# Nanobody replacements at a RepL domain interface

An arginine near the end of a helix marks this site on a plasmid replication protein RepL domain-containing protein from unclassified Candidatus Bathyarchaeota. A 124-residue nanobody meets both its side chain and its backbone.

Target: MKVLVRRSGREAQRIIRDIAVLIRNTTWKCGRMERLVVNYLQRQLQRCGRAQTPVKDMLQYFKLSGKQKSEFFEAIKRLEKRHIIKIKEF

Starting nanobody: EVQLVESGGGVVQPGRSLRLSCAASGFTLSSYAMHWVRQAPGKGLEWIGNIMTGGITNYNPSLKSLVTISRDDSTNTLYLQMNSLRAEDTAIYYCAKLYFFYEPLRRDGPGDYWGKGTLVTVSS

Structure prediction before any mutation:
Amino acid sequence: MKVLVRRSGREAQRIIRDIAVLIRNTTWKCGRMERLVVNYLQRQLQRCGRAQTPVKDMLQYFKLSGKQKSEFFEAIKRLEKRHIIKIKEF
Amino acid sequence: EVQLVESGGGVVQPGRSLRLSCAASGFTLSSYAMHWVRQAPGKGLEWIGNIMTGGITNYNPSLKSLVTISRDDSTNTLYLQMNSLRAEDTAIYYCAKLYFFYEPLRRDGPGDYWGKGTLVTVSS
Repeated sequence: MKVLVRRSGREAQRIIRDIAVLIRNTTWKCGRMERLVVNYLQRQLQRCGRAQTPVKDMLQYFKLSGKQKSEFFEAIKRLEKRHIIKIKEF
Repeated sequence: EVQLVESGGGVVQPGRSLRLSCAASGFTLSSYAMHWVRQAPGKGLEWIGNIMTGGITNYNPSLKSLVTISRDDSTNTLYLQMNSLRAEDTAIYYCAKLYFFYEPLRRDGPGDYWGKGTLVTVSS
């Protein structure tokens, strides 16, 4: 496992198997989908002591499909760019 | 090797109280968030609550008034106190050390450790 390289459009499919980690506990200047992601990770912190979860689990929890799924991945990108979350391989 | 062994289950009359124990070995209980989960016949896993490393507890809102989670660090034992038991509280009760919190819960998560459970039957 190492041939895999981040690609924009195909990266969504790969990111599903990756782990989202909350780096900064903030919702400042976050849109609705971004806040849902941060709040979900805060709940993981409360339940397990670690603010991290598989991206797939968030998709399933929010029951996202179609356009909402695209909005979710765009939110993940924005949160990562702002260093609010980190995406890591599991 | 991590092991979790639940005990204290059995048949109990409605309205009574029961305390379950979970003996942990292979790790220090107070260094991890620990969970109680139950499964009623024919139902999925239901999270009861947890106790965090600092001693803070969180509970399923639907059960909060009926249960109390505690631990004894000197014996490395986790406890679940249940009060005012009802027939719908009949279930297998598990203690668990969970790495991720899945919704819905699953027993096969990577890094998770579960006991084999203790059966509580609430019956007249």

All structures and binding effects here are computed, not measured. Numbering is sequential along each chain, without an antibody scheme, and replaced residues are always the nanobody's.

## Tyr99 to Asp, Phe101 to Gln

In CDR3, Tyr99 contacts target Arg50, Gln52 and Phe90, while Phe101 lies against target Arg47 and hydrogen-bonds through its backbone to Gln44. This variant is one to drop, with worse predicted binding. No reliable pose emerges to separate the two effects.

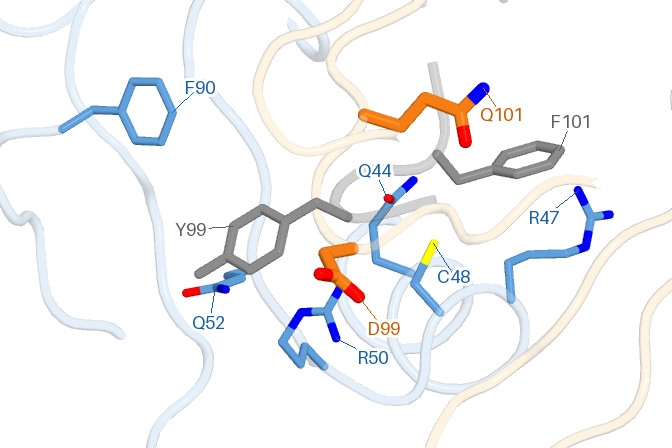
Tyr99 to Asp and Phe101 to Gln overlaid on the earlier pose, with old side chains gray, new ones orange, and target residues, including Arg47 and Arg50, blue. Only one of the repeated predictions is pictured each time, with dashes for its possible hydrogen bonds; the discussion ignores those that don't recur across predictions.

## Asn50 to His

Asn50 in CDR2 hydrogen-bonds to the target backbone at Gln46 and Arg47. Histidine is predicted to be unfavorable for binding. Its placement is uncertain, but a ring probably cannot reproduce the small amide's bonding geometry.

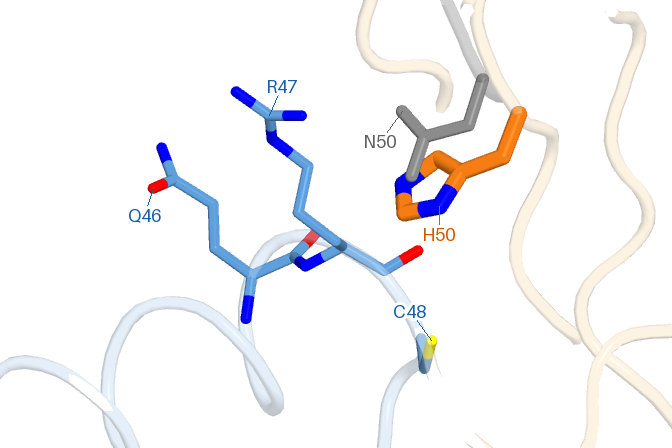
Asn50 to His beside target Gln46, Arg47 and Cys48.

## Tyr99 to Asp

Now Tyr99 changes alone, giving up the ring against target Arg50 and Phe90. Relative to the current lead, aspartate weakens the predicted association. No pose is dependable; partly burying a carboxylate may cost more than the nearby arginine repays.

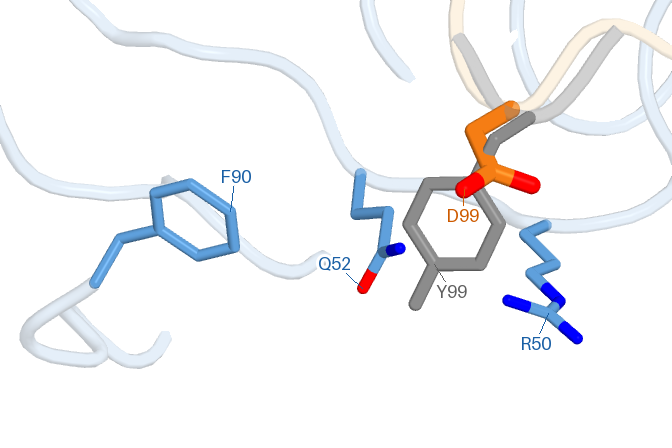
Tyr99 to Asp near target Arg50, Gln52 and Phe90.

## Asn50 to Phe, Phe101 to Leu

Both original residues engage target Arg47, Asn50 by hydrogen bonding and Phe101 by packing. The variant is dropped for poorer computed binding. Its geometry is unresolved, though a phenyl ring cannot supply the amide's hydrogen bonds.

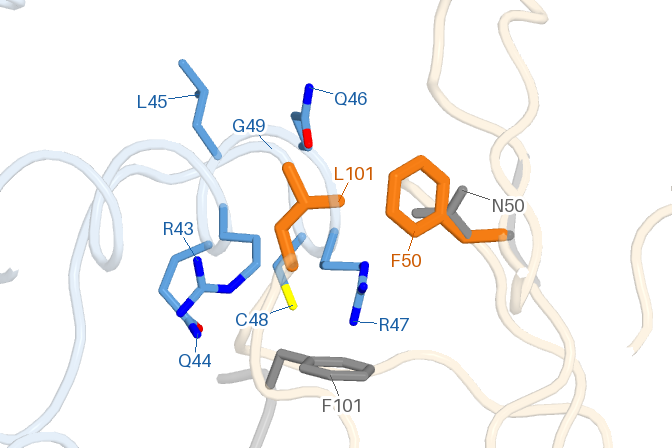
Asn50 to Phe and Phe101 to Leu on the earlier pose, along target Arg43 through Gly49.

## His35 to Trp, Asn50 to Gln

His35 in CDR1 rests against target Arg47 and, like Asn50, bonds to its backbone. The pair is predicted to be unfavorable. Without a trustworthy pose, crowding by two larger side chains is only a plausible explanation.

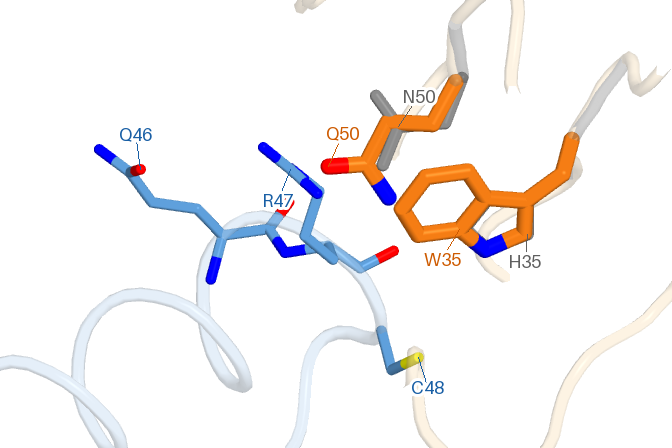
His35 to Trp and Asn50 to Gln on the earlier pose, around target Arg47.

## Tyr99 to Phe, Tyr102 to Asp

Tyr99 hydrogen-bonds to target Gln52, and Tyr102 in CDR3 leans on target Asp57. Against the current lead, the modelled association weakens. The new contacts are uncertain, but Asp102 could repel the target's aspartate.

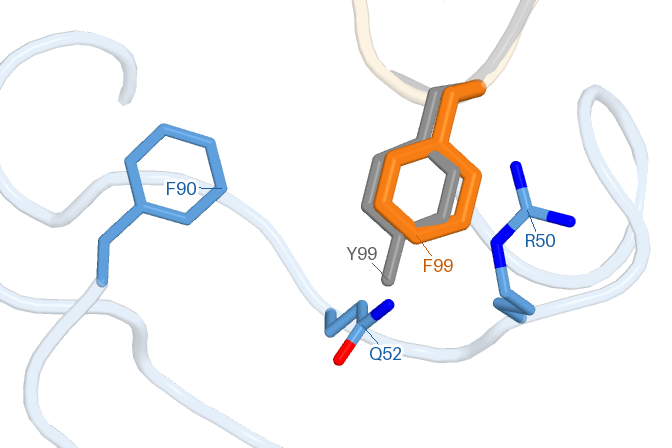
Tyr99 to Phe on the earlier pose, near target Arg50, Gln52 and Phe90.

## Phe101 to Asn, Glu103 to Tyr

Phe101 covers target Arg47, while Glu103 forms a salt bridge with target Arg43 and touches Tyr61. This variant is predicted to bind worse and is set aside. It finds no convincing pose; losing either the ring or the charge could be responsible.

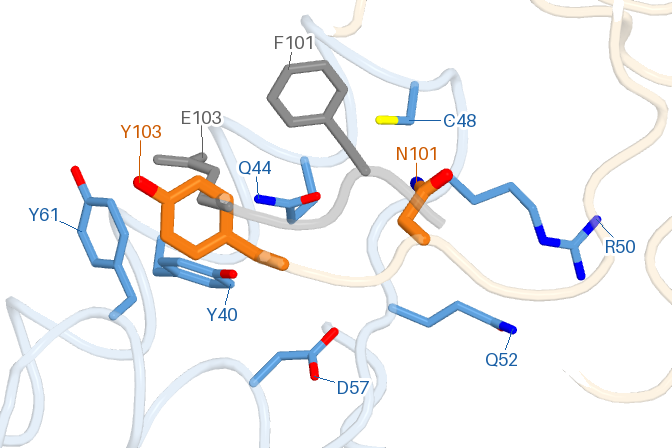
Phe101 to Asn and Glu103 to Tyr with target Tyr40, Gln44 and Tyr61.

## Phe100 to Asn

Phe100 in CDR3 nestles among target Ile19, Gln52, Thr53, Pro54 and Phe90. Asparagine is computed to be unfavorable. The complex is poorly defined, but a small polar amide presumably leaves this partly hydrophobic patch unfilled.

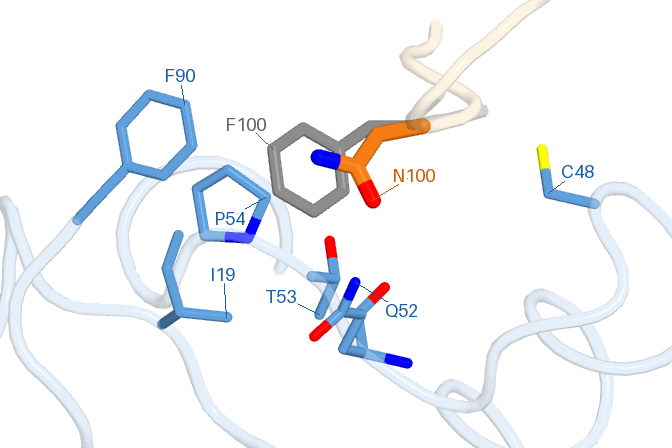
Phe100 to Asn on the earlier pose, among target Ile19, Pro54 and Phe90.

## Leu98 to Ile, Glu103 to Asp

The backbone of Leu98 in CDR3 bonds to target Arg50, and Glu103 pairs with target Arg43. Compared with the current lead, the predicted association is weaker. No clear pose results; the shorter acid may fall short, or isoleucine's branching may disturb the loop.

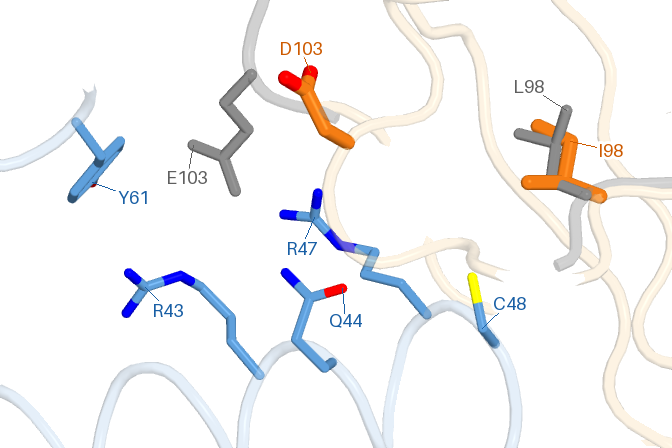
Leu98 to Ile and Glu103 to Asp on the earlier pose, with target Arg43, Arg47 and Tyr61.

## Met52 to Val, Tyr102 to His

Met52 in CDR2 lies against target Gln46, and Tyr102 against target Asp57. The variant brings essentially no predicted gain or loss, so the starting design remains the current lead.

Val52 grazes target Cys48 and Gly49, and His102 hydrogen-bonds to target Asp57. Target Arg47 loses its packing with nanobody His35, while target Arg50 loses nanobody Leu98's backbone bond and Tyr99's packing. These changes may cancel.

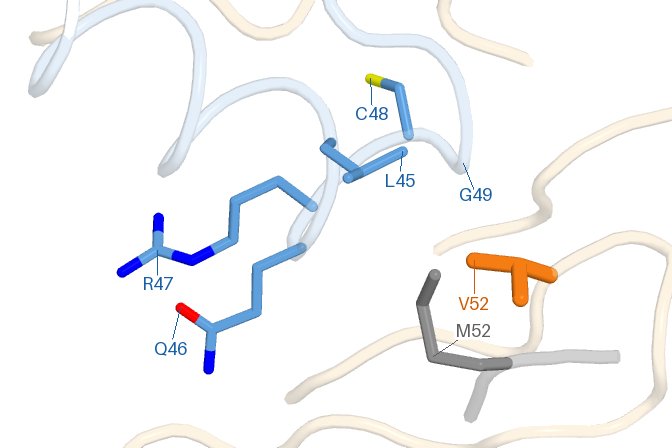
Met52 to Val beside target Gln46, Cys48 and Gly49.

## Met52 to Leu, Asn58 to Thr

Both CDR2 residues meet target Gln46, Met52 by packing and Asn58 by bonding to its backbone. The pair is predicted to be favorable and becomes the current lead.

Leu52 settles against target Cys48 and Gly49, and Thr58 against target Gln46, although nanobody Leu98 loses its backbone bond. Better coverage of the helix end may explain the gain, which neither replacement can claim alone.

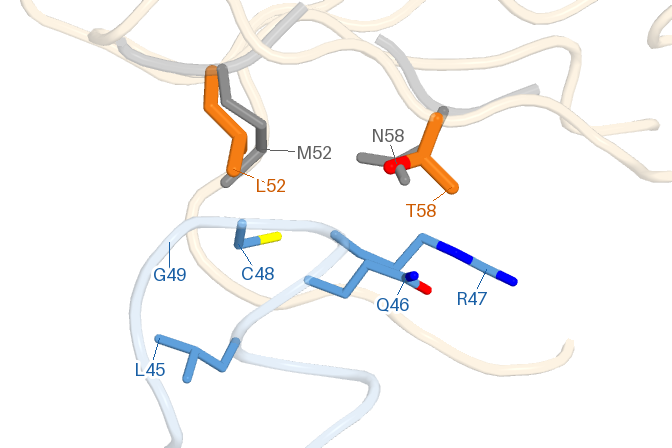
Met52 to Leu and Asn58 to Thr beside target Gln46, Cys48 and Gly49.

## His35 to Glu, Tyr102 to Arg

His35 holds target Arg47, and Tyr102 meets target Asp57. Relative to the current lead, the computed association weakens sharply, with no credible pose. The charges look complementary, but His35 bonds to backbone, a role a partly buried glutamate may fill poorly.

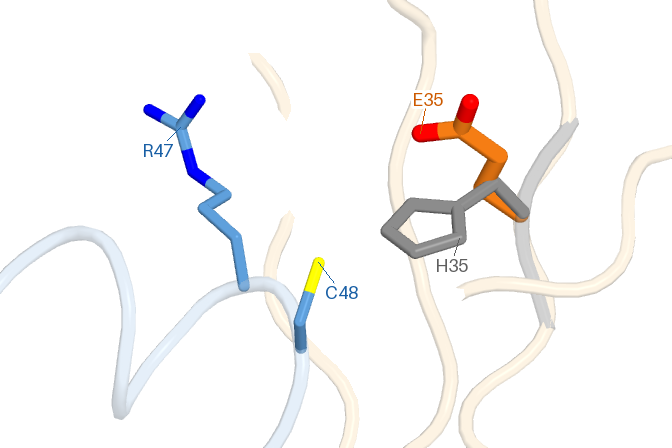
His35 to Glu on the earlier pose, by target Arg47 and Cys48.

## Tyr99 to Gln, Asp108 to Gly

In the current lead, Tyr99 meets target Arg50 through packing and a backbone bond; Asp108, also in CDR3, has no persistent target contact. This variant is a keeper, predicted to bind better.

Gln99 only brushes target Cys48 and Gly108 makes no lasting contact, but nanobody Arg106 gains a salt bridge to target Asp57. Removing a nearby acid or loosening the loop may free that arginine, though neither replacement is tested alone.

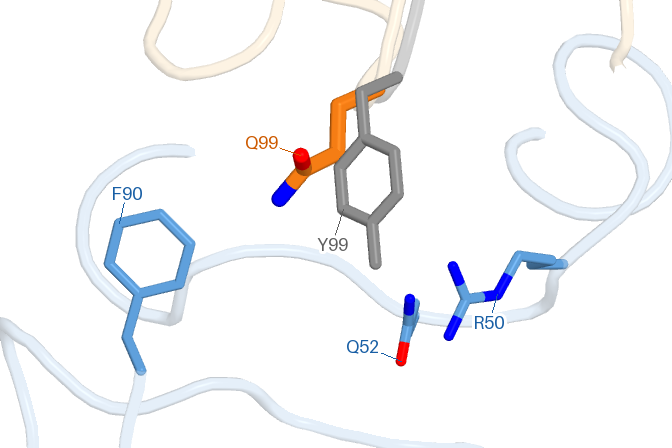
Tyr99 to Gln near target Arg50, Gln52 and Phe90.

## Ala33 to Glu, Gln99 to Val

Ala33 in CDR1 sits against target Cys48, which Gln99 scarcely reaches. The pair is predicted to be strongly unfavorable. No pose is well supported, but glutamate may not fit where a methyl group sits.

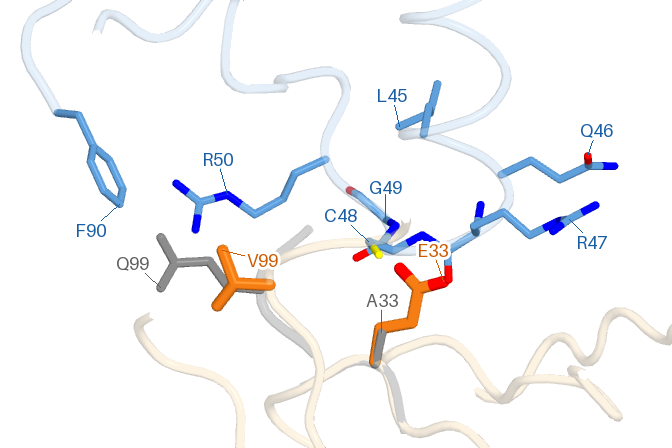
Ala33 to Glu and Gln99 to Val on the earlier pose, near target Cys48 and Arg50.

## Tyr102 to Phe

This replacement removes only the hydroxyl from the ring against target Asp57. It greatly strengthens the predicted association over the current lead and is carried forward.

Phe102 contacts both Asp57 and Gln60 of the target, while nanobody Thr58 loses its packing against target Gln46. Without a hydroxyl to accommodate or desolvate, the ring may sit more snugly, though the contacts hardly explain so large a gain.

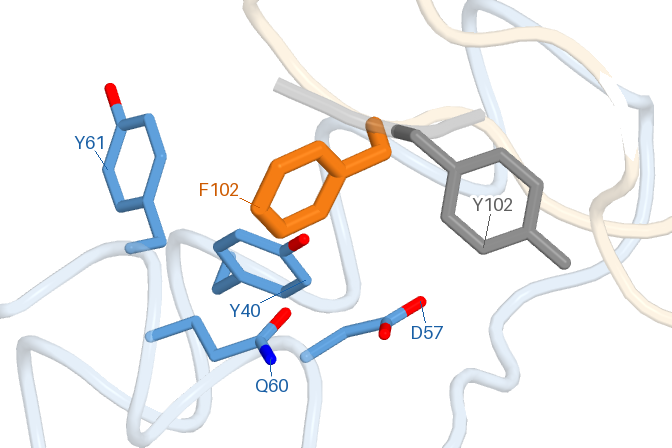
Tyr102 to Phe among target Tyr40, Asp57, Gln60 and Tyr61.

## Ala33 to Leu, Phe102 to Ile

Ala33 abuts target Cys48, and Phe102 spans target Asp57 and Gln60. The variant is discarded, with far worse predicted binding. Its pose is unresolved; extra bulk at 33 and the missing ring at 102 are both suspects.

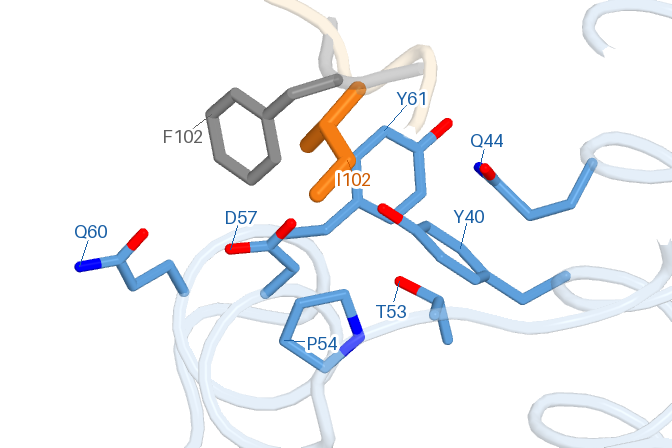
Phe102 to Ile on the earlier pose, near target Asp57, Gln60 and Tyr61.

## Gln99 to Trp, Pro110 to Trp

Gln99 now skims target Cys48, Arg50 and Phe90, and Pro110 in CDR3 rests on that phenylalanine. The pair is predicted to be roughly neutral and is not kept.

Trp99 restores packing and a backbone bond to target Arg50, and Trp110 stays against target Phe90. Nanobody His35 and Thr58 regain packing with target Arg47 and Gln46, respectively. Why these added contacts bring no benefit is unclear.

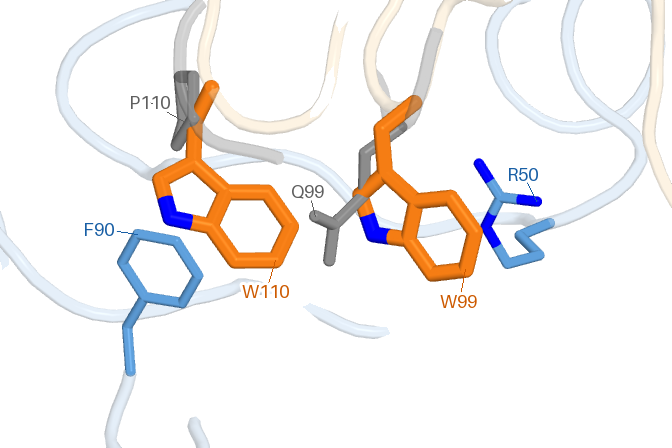
Gln99 to Trp and Pro110 to Trp with target Arg50 and Phe90.

## His35 to Arg, Phe101 to Gly

His35 only lightly touches target Arg47 and Cys48 here, while Phe101 still engages target Gln44 and Arg47. Against the current lead, the modelled association is much weaker, without a settled pose. Arg35 may repel the target arginine, and glycine removes packing and may slacken the loop.

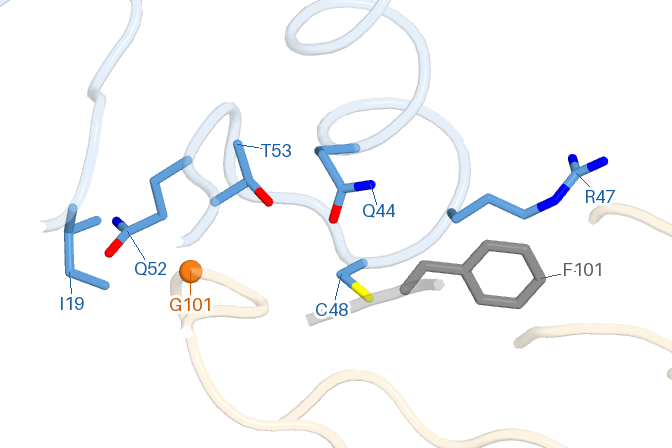
Phe101 to Gly on the earlier pose, near target Gln44, Arg47 and Cys48.

## Leu52 to His

Leu52 covers target Cys48 and Gly49. The histidine variant is dropped, with far poorer predicted binding. His52 shifts onto target Gln46 and Arg47, hydrogen-bonding to the former's backbone. That bond apparently cannot repay burying a polar ring and losing leucine's fit.

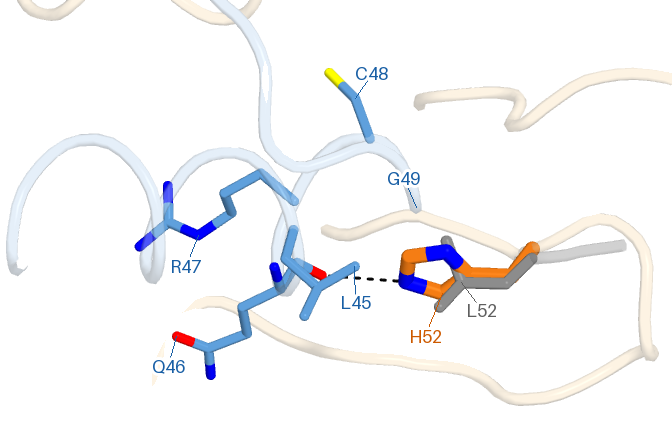
Leu52 to His along target Leu45 through Gly49.

## What this target wants from a binder

The best design combines Met52 to Leu, Asn58 to Thr, Tyr99 to Gln, Tyr102 to Phe and Asp108 to Gly. It is predicted to bind far better than the start, with moderate confidence in its interface.

Final nanobody: EVQLVESGGGVVQPGRSLRLSCAASGFTLSSYAMHWVRQAPGKGLEWIGNILTGGITTYNPSLKSLVTISRDDSTNTLYLQMNSLRAEDTAIYYCAKLQFFFEPLRRGGPGDYWGKGTLVTVSS

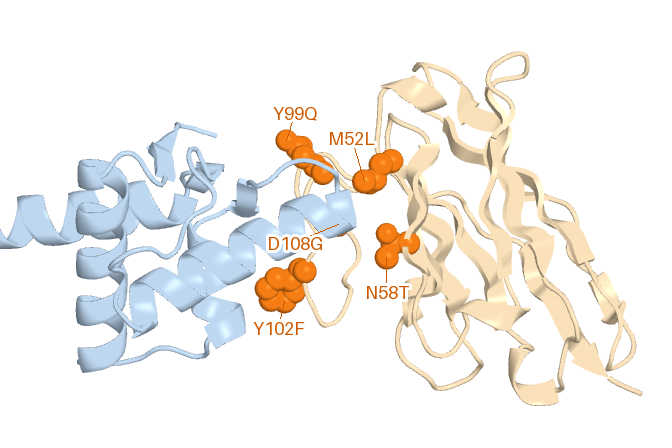
The final complex, with the target pale blue, the nanobody pale orange and the changed side chains as orange spheres.

Around target Gln46 through Gly49, the predictions favor a close fit: a short amide at nanobody position 50 for backbone bonding, leucine at 52 and, on evidence from paired replacements, alanine at 33 and histidine at 35. Nanobody Trp47, never varied, lies against target Arg47.

In CDR3 they favor phenylalanines: at 100 for the patch around target Ile19, Pro54 and Phe90, at 102 against target Asp57 and Gln60, and probably at 101 against target Arg47. Nanobody Glu103 and Arg106 add salt bridges to target Arg43 and Asp57, respectively.

The predictions argue against aspartate at 99, a small polar residue at 100, histidine at 50 or 52 and, less directly, bulk or charge at 33 and 35. They favor modest adjustments of fit over simply adding contacts.